Editing a minibinder against a MoaD/ThiS family protein

The target is a MoaD/ThiS family protein from Myxococcia.

Target sequence: MPTVLIPPPYRGPTQGTGEVEVEGGDVLGSLEDVDRKFPGFLAQVVNEDGAVLPFVKLFKNGDQLDVAEALRTPVGGDDEIEVLAAIAGG

Starting binder sequence: DPPLTLTLNIKRDGNYLDVELTAEYGVSVSTTTMKPSKKMILFGIRFIAQQIVNLLGVSVDVDEIVDLFEEKLGDIEKIEKKTVTIEVN

Here is the predicted structure of the unmutated complex.
Amino acid sequence: MPTVLIPPPYRGPTQGTGEVEVEGGDVLGSLEDVDRKFPGFLAQVVNEDGAVLPFVKLFKNGDQLDVAEALRTPVGGDDEIEVLAAIAGG
Amino acid sequence: DPPLTLTLNIKRDGNYLDVELTAEYGVSVSTTTMKPSKKMILFGIRFIAQQIVNLLGVSVDVDEIVDLFEEKLGDIEKIEKKTVTIEVN
Repeated sequence: MPTVLIPPPYRGPTQGTGEVEVEGGDVLGSLEDVDRKFPGFLAQVVNEDGAVLPFVKLFKNGDQLDVAEALRTPVGGDDEIEVLAAIAGG
Repeated sequence: DPPLTLTLNIKRDGNYLDVELTAEYGVSVSTTTMKPSKKMILFGIRFIAQQIVNLLGVSVDVDEIVDLFEEKLGDIEKIEKKTVTIEVN
């Protein structure tokens, strides 16, 4: 089953869970599967218009997904979708 | 314009690798990868360097920042904990 890898700062909604098995289909469907299990997750990654937030990057099996096509990228098998977030401090 | 001083901190925590970039006056951006490879770590450095440049509103070349850090890091995939400081104009 595909998995979504969730960085530590985004694990509030997932109650600390960092790897979530999903049905997949495409990247958006995979992220929605996480949100179905853990409501609030999707809002950290995608805005209300359905676009990936600018401080978030998505990877499939270590390959960066093109911003324009990321959410429509096919997901199946044992694919791993990594969410990478830039977190400001200071 | 005076040079911008940037400090990179890389720390491995089990399978995770934390990358933090700090500029002058305590401005910092960090990211964490759960699948660290040389490619992913360099992407992470570029990603947070771009955010720092954006936050500071400076015209520093992000490619130069990444190249300078890469030169100083040595064998990236073996890093457990490392701190590197560079200056860019």

Every structure and every effect on binding described here is a computer prediction, not a measurement.

Q: The starting design is the first incumbent, the design to beat. What does p.Lys35Leu, in a binder loop, do to it?

A: The variant is inferior by the score and is set aside. Binder Lys35 rests against target Leu5 and forms a salt bridge with target Glu80. Leucine keeps the nonpolar contact but has no charge to offer the glutamate, and binder Phe47 also loses touch with target Ala85. The missing charge pair is the likeliest cost.

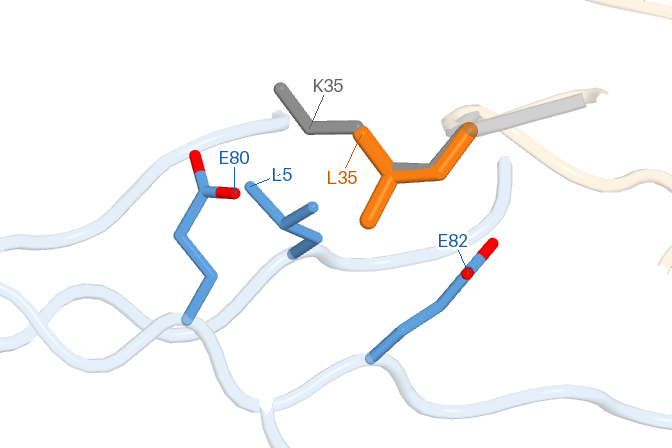
The p.Lys35Leu edit, with the old side chain in gray, the new one in orange, and target Leu5, Glu80 and Glu82 in blue. Dashes in these pictures mark polar contacts in a single prediction; only those that persist from model to model count as bonds in the text.

Q: How does p.Met40Gln, in the binder's first helix, compare?

A: By the score it is far inferior, so methionine stays. Binder Met40 lies against the ring of target Phe59, whereas the glutamine variant cannot be placed reliably on the target. The side chains are similar in length, which suggests that the trouble is a polar amide on a nonpolar surface.

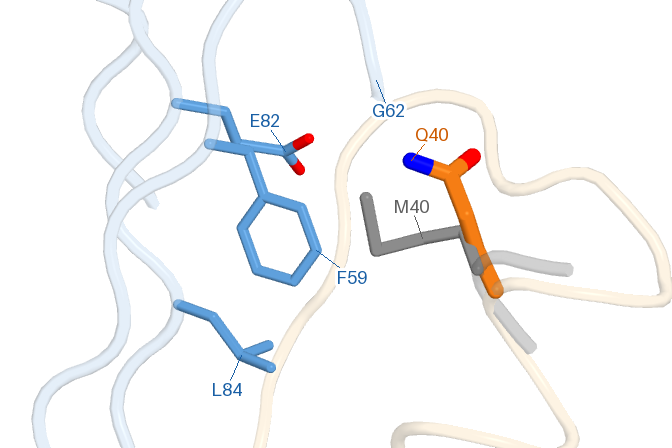
The p.Met40Gln edit beside target Phe59, Gly62, Glu82 and Leu84.

Q: What follows from p.Ser30Asp, in the binder's third strand?

A: This variant is far inferior by the score and is dropped. Binder Ser30 hydrogen-bonds to target Ile87, backbone to backbone, and with aspartate no dependable complex emerges. Aspartate has the same backbone groups, so that bond alone does not explain the result. Its charge or extra bulk may be hard to accommodate where the chains run so close.

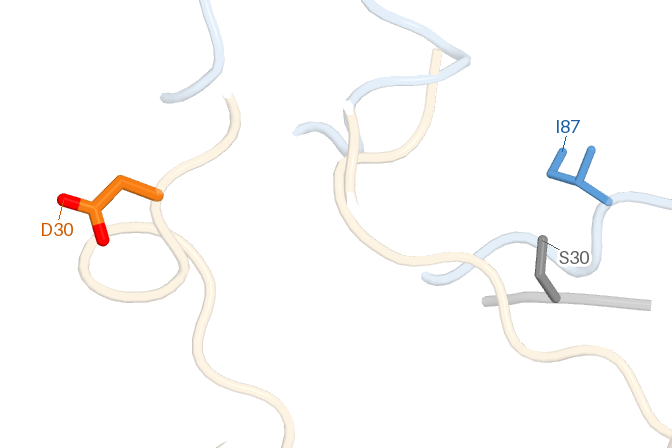
The p.Ser30Asp variant laid onto the incumbent's pose, with target Ile87.

Q: In the same strand, p.Thr32Trp introduces a large aromatic side chain. How does it fare?

A: It is about level with the incumbent by the score, and threonine is retained. Binder Thr32 touches target Pro8, while tryptophan spreads across target Pro8, Pro9 and Ile87. Elsewhere, binder Tyr16 loses its packing and hydrogen bond with target Arg11, and binder Thr33 loses its hydrogen bond to target Glu82. The gains and losses appear to cancel.

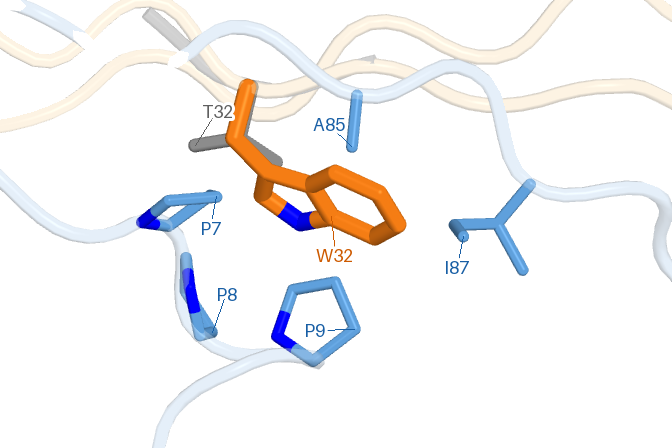
The p.Thr32Trp edit among target Pro7, Pro8, Pro9, Ala85 and Ile87.

Q: What is the effect of p.Gln51Lys, in the binder's first helix?

A: The result is inferior by the score, and the incumbent stands. Binder Gln51 only grazes target Ala86, and lysine finds no lasting partner on the target. So faint a contact explains little, though a neutral amide may suit this edge of the interface better than a positive charge.

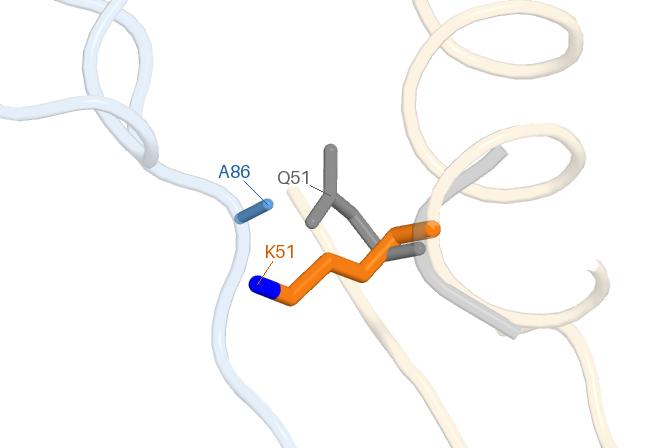
The p.Gln51Lys edit near target Ala86.

Q: Also in that helix, p.Phe43Arg exchanges a ring for a long, charged side chain. What happens?

A: Arginine is inferior by the score and is not kept. Binder Phe43 contacts target Lys57, Phe59, Gln64 and Leu84. Of these, arginine holds only Phe59, while adding a hydrogen bond to the backbone of target Gly62. Binder Met40 also settles against target Gly62 and Leu84, but these gains apparently fall short of repaying the lost packing.

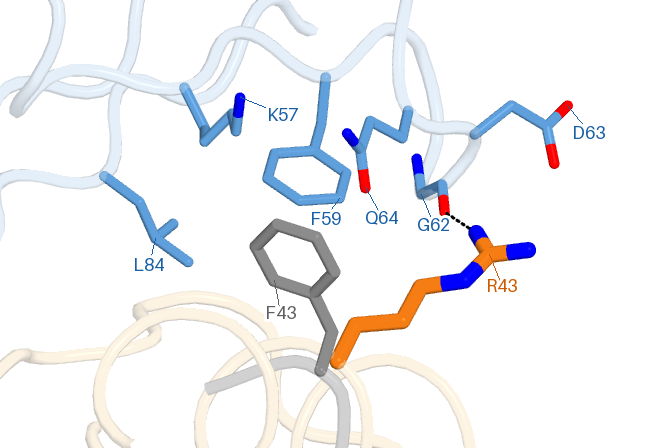
The p.Phe43Arg edit with target Lys57, Phe59, Gly62, Gln64 and Leu84.

Q: Where does p.Tyr16Ile, in the binder's second strand, leave the design?

A: It leaves it far inferior by the score, so tyrosine remains. Binder Tyr16 lies against target Pro8 and Arg11 and hydrogen-bonds to that arginine. With isoleucine, the binder's position on the target becomes uncertain. A shorter, branched hydrocarbon probably cannot replace the reach, flat face and hydroxyl of tyrosine.

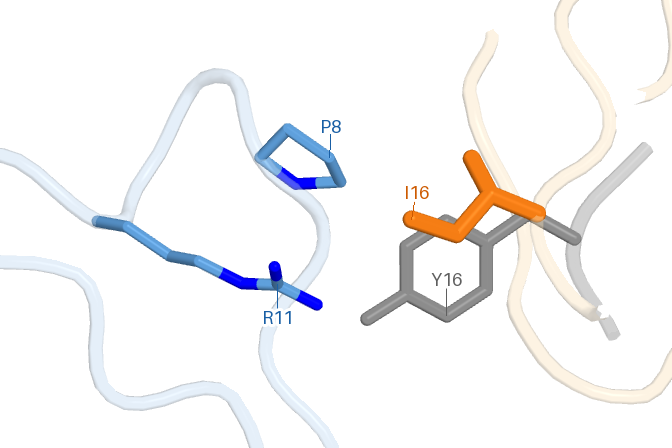
The p.Tyr16Ile edit beside target Pro8 and Arg11.

Q: How does the design respond to p.Phe47Asp, in the binder's first helix?

A: The variant is far inferior by the score and is discarded. Binder Phe47 covers a patch formed by target Phe55, Lys57, Leu84, Ala85 and Ala86, and the aspartate variant yields no trustworthy arrangement of the chains. A small carboxylate would likely leave this mostly nonpolar patch unfilled, and it is costly to remove from water.

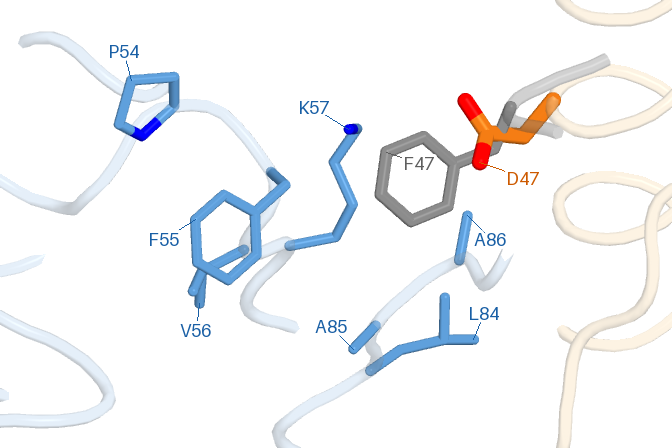
The p.Phe47Asp edit with target Pro54 through Lys57 and Leu84 through Ala86.

Q: Back in the binder loop, what comes of p.Lys35Met?

A: Methionine proves inferior by the score, and lysine stays. The new side chain keeps the contact with target Leu5 and also reaches target Asn61 and Glu82, but the salt bridge to target Glu80 is gone. Together with the leucine variant, this suggests that packing cannot stand in for positive charge here.

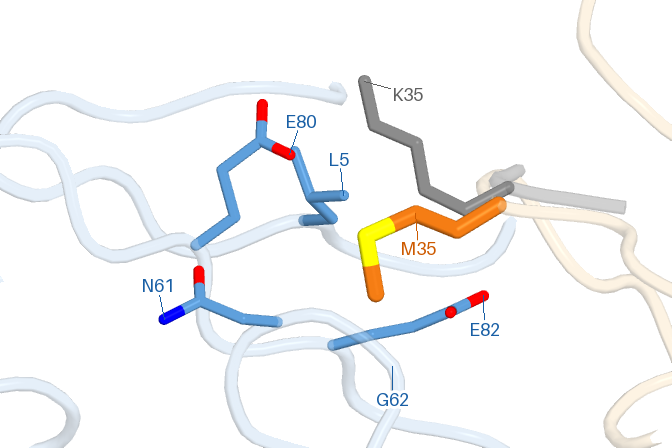
The p.Lys35Met edit among target Leu5, Asn61, Gly62, Glu80 and Glu82.

Q: The edit p.Phe47Tyr adds a hydroxyl to a ring in the binder's first helix. How does it compare?

A: By the score, tyrosine is far inferior, and it is rejected. The fit of binder Phe47 around target Phe55 and Leu84 gives way to a complex that cannot be modelled with confidence. The hydroxyl may lack room or a hydrogen-bonding partner. Both aspartate and tyrosine point to a site that favors a wholly nonpolar side chain.

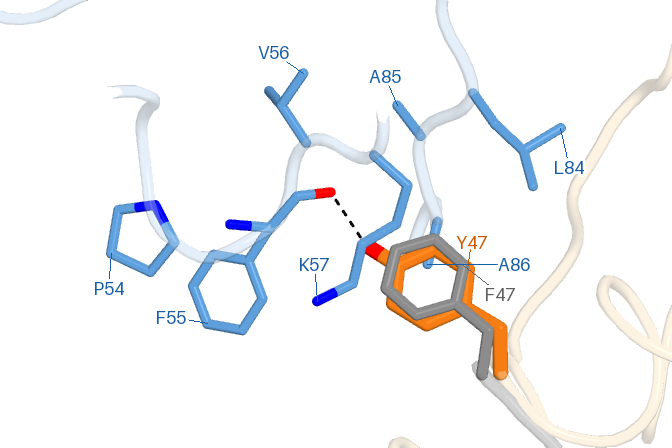
The p.Phe47Tyr edit with target Pro54 through Lys57 and Leu84 through Ala86.

Q: What about p.Thr33Ser, which removes a methyl group from the binder's third strand?

A: It is far inferior by the score, so threonine is kept. Both side chains hydrogen-bond to target Glu82, and the contacts therefore do not explain the drop. One possibility is that threonine, whose branched side chain favors strands, helps hold this segment in shape.

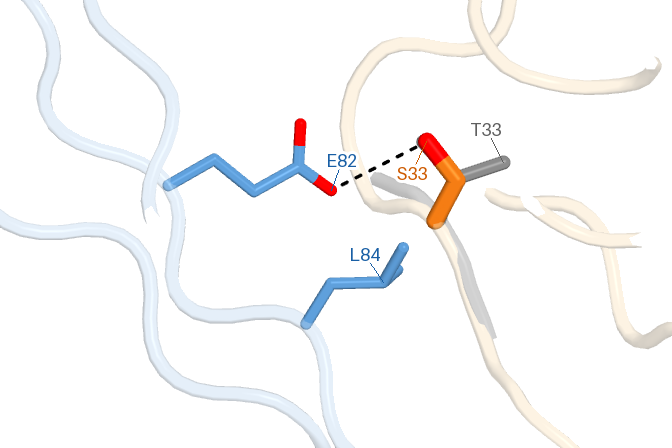
The p.Thr33Ser edit near target Glu82 and Leu84.

Q: How does p.Ser30Ile, a nonpolar replacement in the same strand, turn out?

A: The incumbent stays, as this variant is far inferior by the score. Where binder Ser30 pairs its backbone with target Ile87, isoleucine leaves the prediction without a settled binding mode. Since a charged and a nonpolar replacement fare alike, limited room for anything larger than serine is a plausible shared cause.

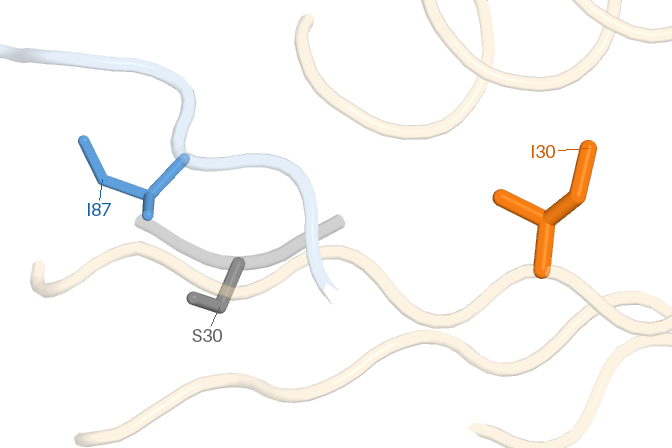
The p.Ser30Ile variant laid onto the incumbent's pose, with target Ile87.

Q: What does p.Phe43Gln, placing a neutral amide in the binder's first helix, do?

A: This variant is superior by the score and becomes the incumbent. Glutamine gives up the ring's packing against target Lys57, Gln64 and Leu84, but stays on target Phe59 and hydrogen-bonds to the backbone of target Gly62 and Gln64. Binder Met40 picks up target Leu84.

The arginine variant also shows the Gly62 bond and that Met40 contact, so they are not enough by themselves. The advantage may come from reaching the backbone of target Gln64, or from doing without a positive charge near target Lys57.

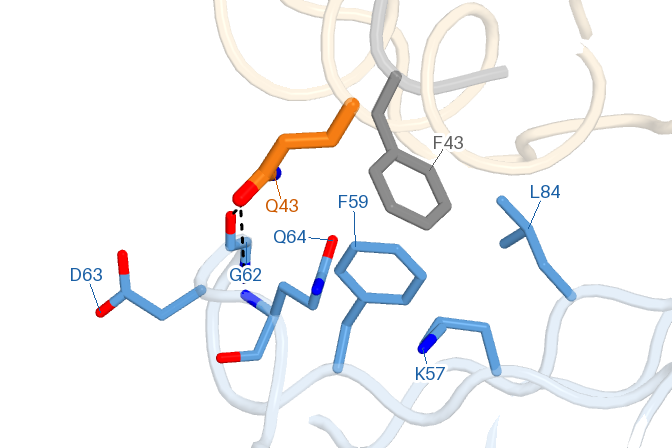
The p.Phe43Gln edit with target Lys57, Phe59, Gly62, Gln64 and Leu84.

Q: With binder Gln43 in place, how does p.Phe47Asp fare?

A: It is again far inferior by the score and is not adopted. In this incumbent, binder Phe47 touches target Val56 as well as its earlier partners, and aspartate once more leaves no credible docked structure. A polar residue can serve at binder position 43, yet one helical turn away the target still seems to need a nonpolar one.

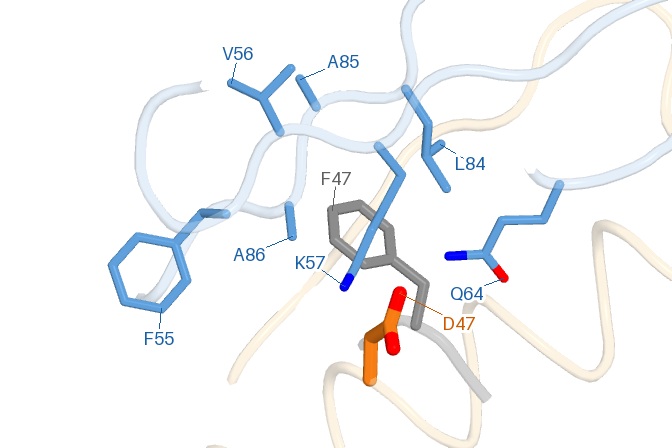
The p.Phe47Asp edit with target Phe55 through Lys57, Gln64, and Leu84 through Ala86.

Q: What is the result of p.Lys35Arg in the binder loop?

A: Arginine is superior by the score, and the new incumbent carries p.Lys35Arg + p.Phe43Gln. Like lysine, binder Arg35 leans on target Leu5 and pairs with target Glu80, but it also forms a salt bridge with target Glu19. Its broad guanidinium group seems able to span the glutamates. This agrees with the leucine and methionine variants, which remove the charge and fall behind.

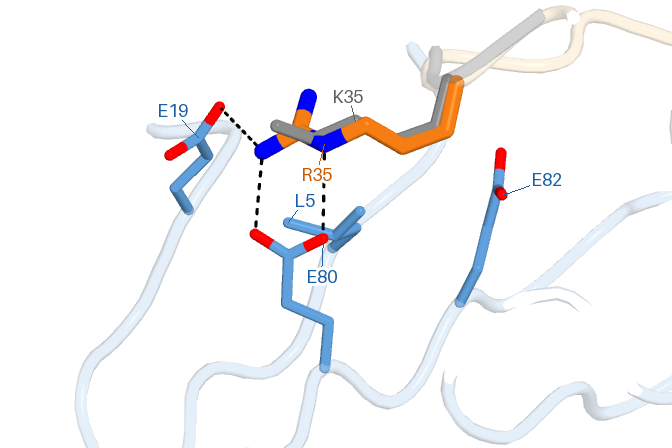
The p.Lys35Arg edit among target Leu5, Glu19, Glu80 and Glu82.

Q: How does p.Tyr16Glu, an acidic replacement in the binder's second strand, compare?

A: Judged by the score it is far inferior, and tyrosine stays. Glutamate forms a salt bridge with target Arg11 but loses the ring's packing against target Pro8 and Arg11. Binder Arg35 gains packing against target Glu80, while binder Gln43 loses its bond to the backbone of target Gln64. As with isoleucine, the absent ring is the likely problem, and a charge pair does not appear to compensate.

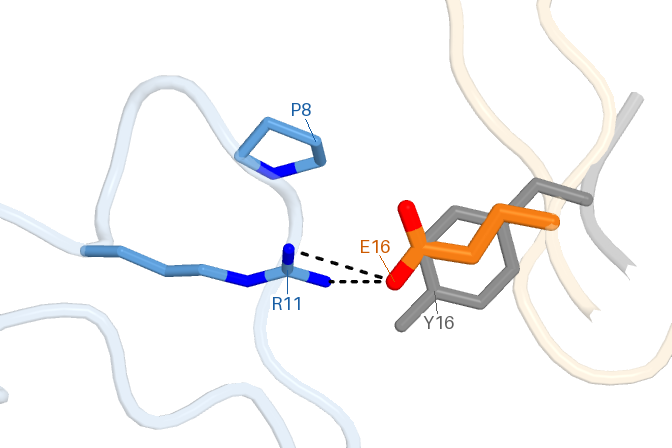
The p.Tyr16Glu edit beside target Pro8 and Arg11.

Q: In the binder's third strand, p.Val27Thr swaps a methyl for a hydroxyl. What follows?

A: The variant is far inferior by the score, leaving the incumbent unchanged. Either residue merely brushes target Gly89, so the local contacts offer no explanation. Farther off, binder Thr33 loses its hydrogen bond to target Glu82, binder Met34 leaves target Ile6, and binder Gln43 loses its bond to the backbone of target Gln64, although binder Met40 gains contact with target Glu82. Valine may support the binder's own fold and so keep the interface aligned.

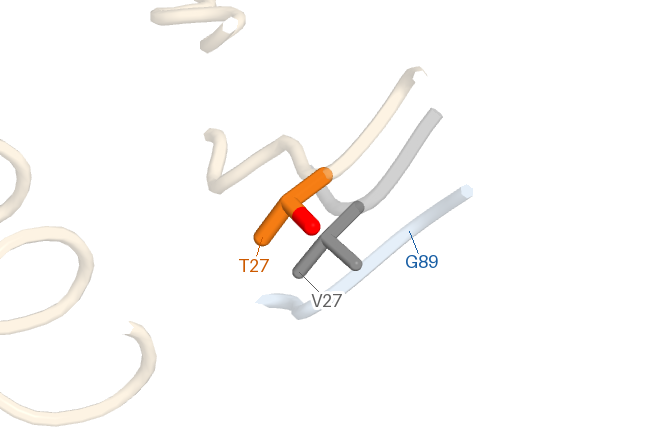
The p.Val27Thr edit near target Gly89.

The best design overall carries p.Lys35Arg + p.Phe43Gln. It is far superior to the start by the score, and its interface is predicted with confidence.

Final binder sequence: DPPLTLTLNIKRDGNYLDVELTAEYGVSVSTTTMRPSKKMILQGIRFIAQQIVNLLGVSVDVDEIVDLFEEKLGDIEKIEKKTVTIEVN

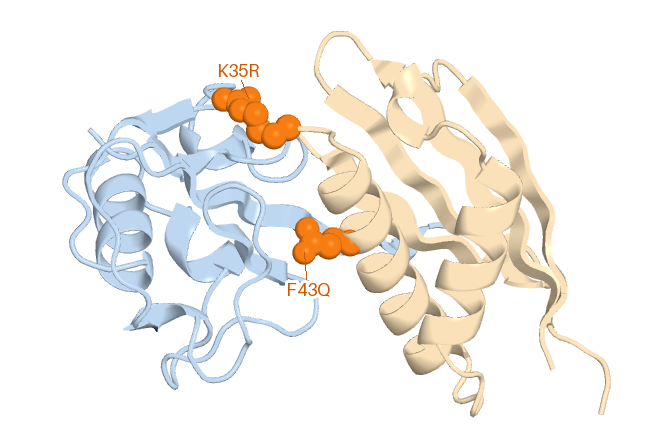
The whole final complex, with the target in pale blue, the binder in pale orange, and the changed side chains, Arg35 and Gln43, as orange spheres.

The predictions favor a binder whose third strand runs along the target's C-terminal tail. Binder Ser28 and Ser30 pair with the backbone of target Gly89 and Ile87, binder Val29 meets target Ala86, and binder Thr31 bonds to the backbone of target Ala85. In that strand, they favor valine at 27, a small serine at 30 and threonine at 33, while tryptophan at 32 brings no net gain.

The favored packing comes from binder Tyr16 on target Pro8 and Arg11, binder Met40 on target Phe59 and Leu84, and binder Phe47 on the patch around target Phe55. The favored polar groups are a positive charge at binder position 35, preferably arginine, for target Glu19 and Glu80, and a neutral amide at 43 for the backbone of target Gly62 and Gln64. Glutamine is also preferred to lysine at binder position 51, where in the final model it bonds to the backbone of target Pro54 and rests on target Ala86. Binder Met34 against target Leu5 through Pro7 and binder Lys39 opposite target Asp63 also belong to the modelled interface, though no variant tests them.

For predicted binding, the things to avoid are added polarity at binder positions 27, 40 and 47, more bulk at 30, loss of the ring at 16, serine at 33, a neutral residue at 35, and positive charge at 43 or 51.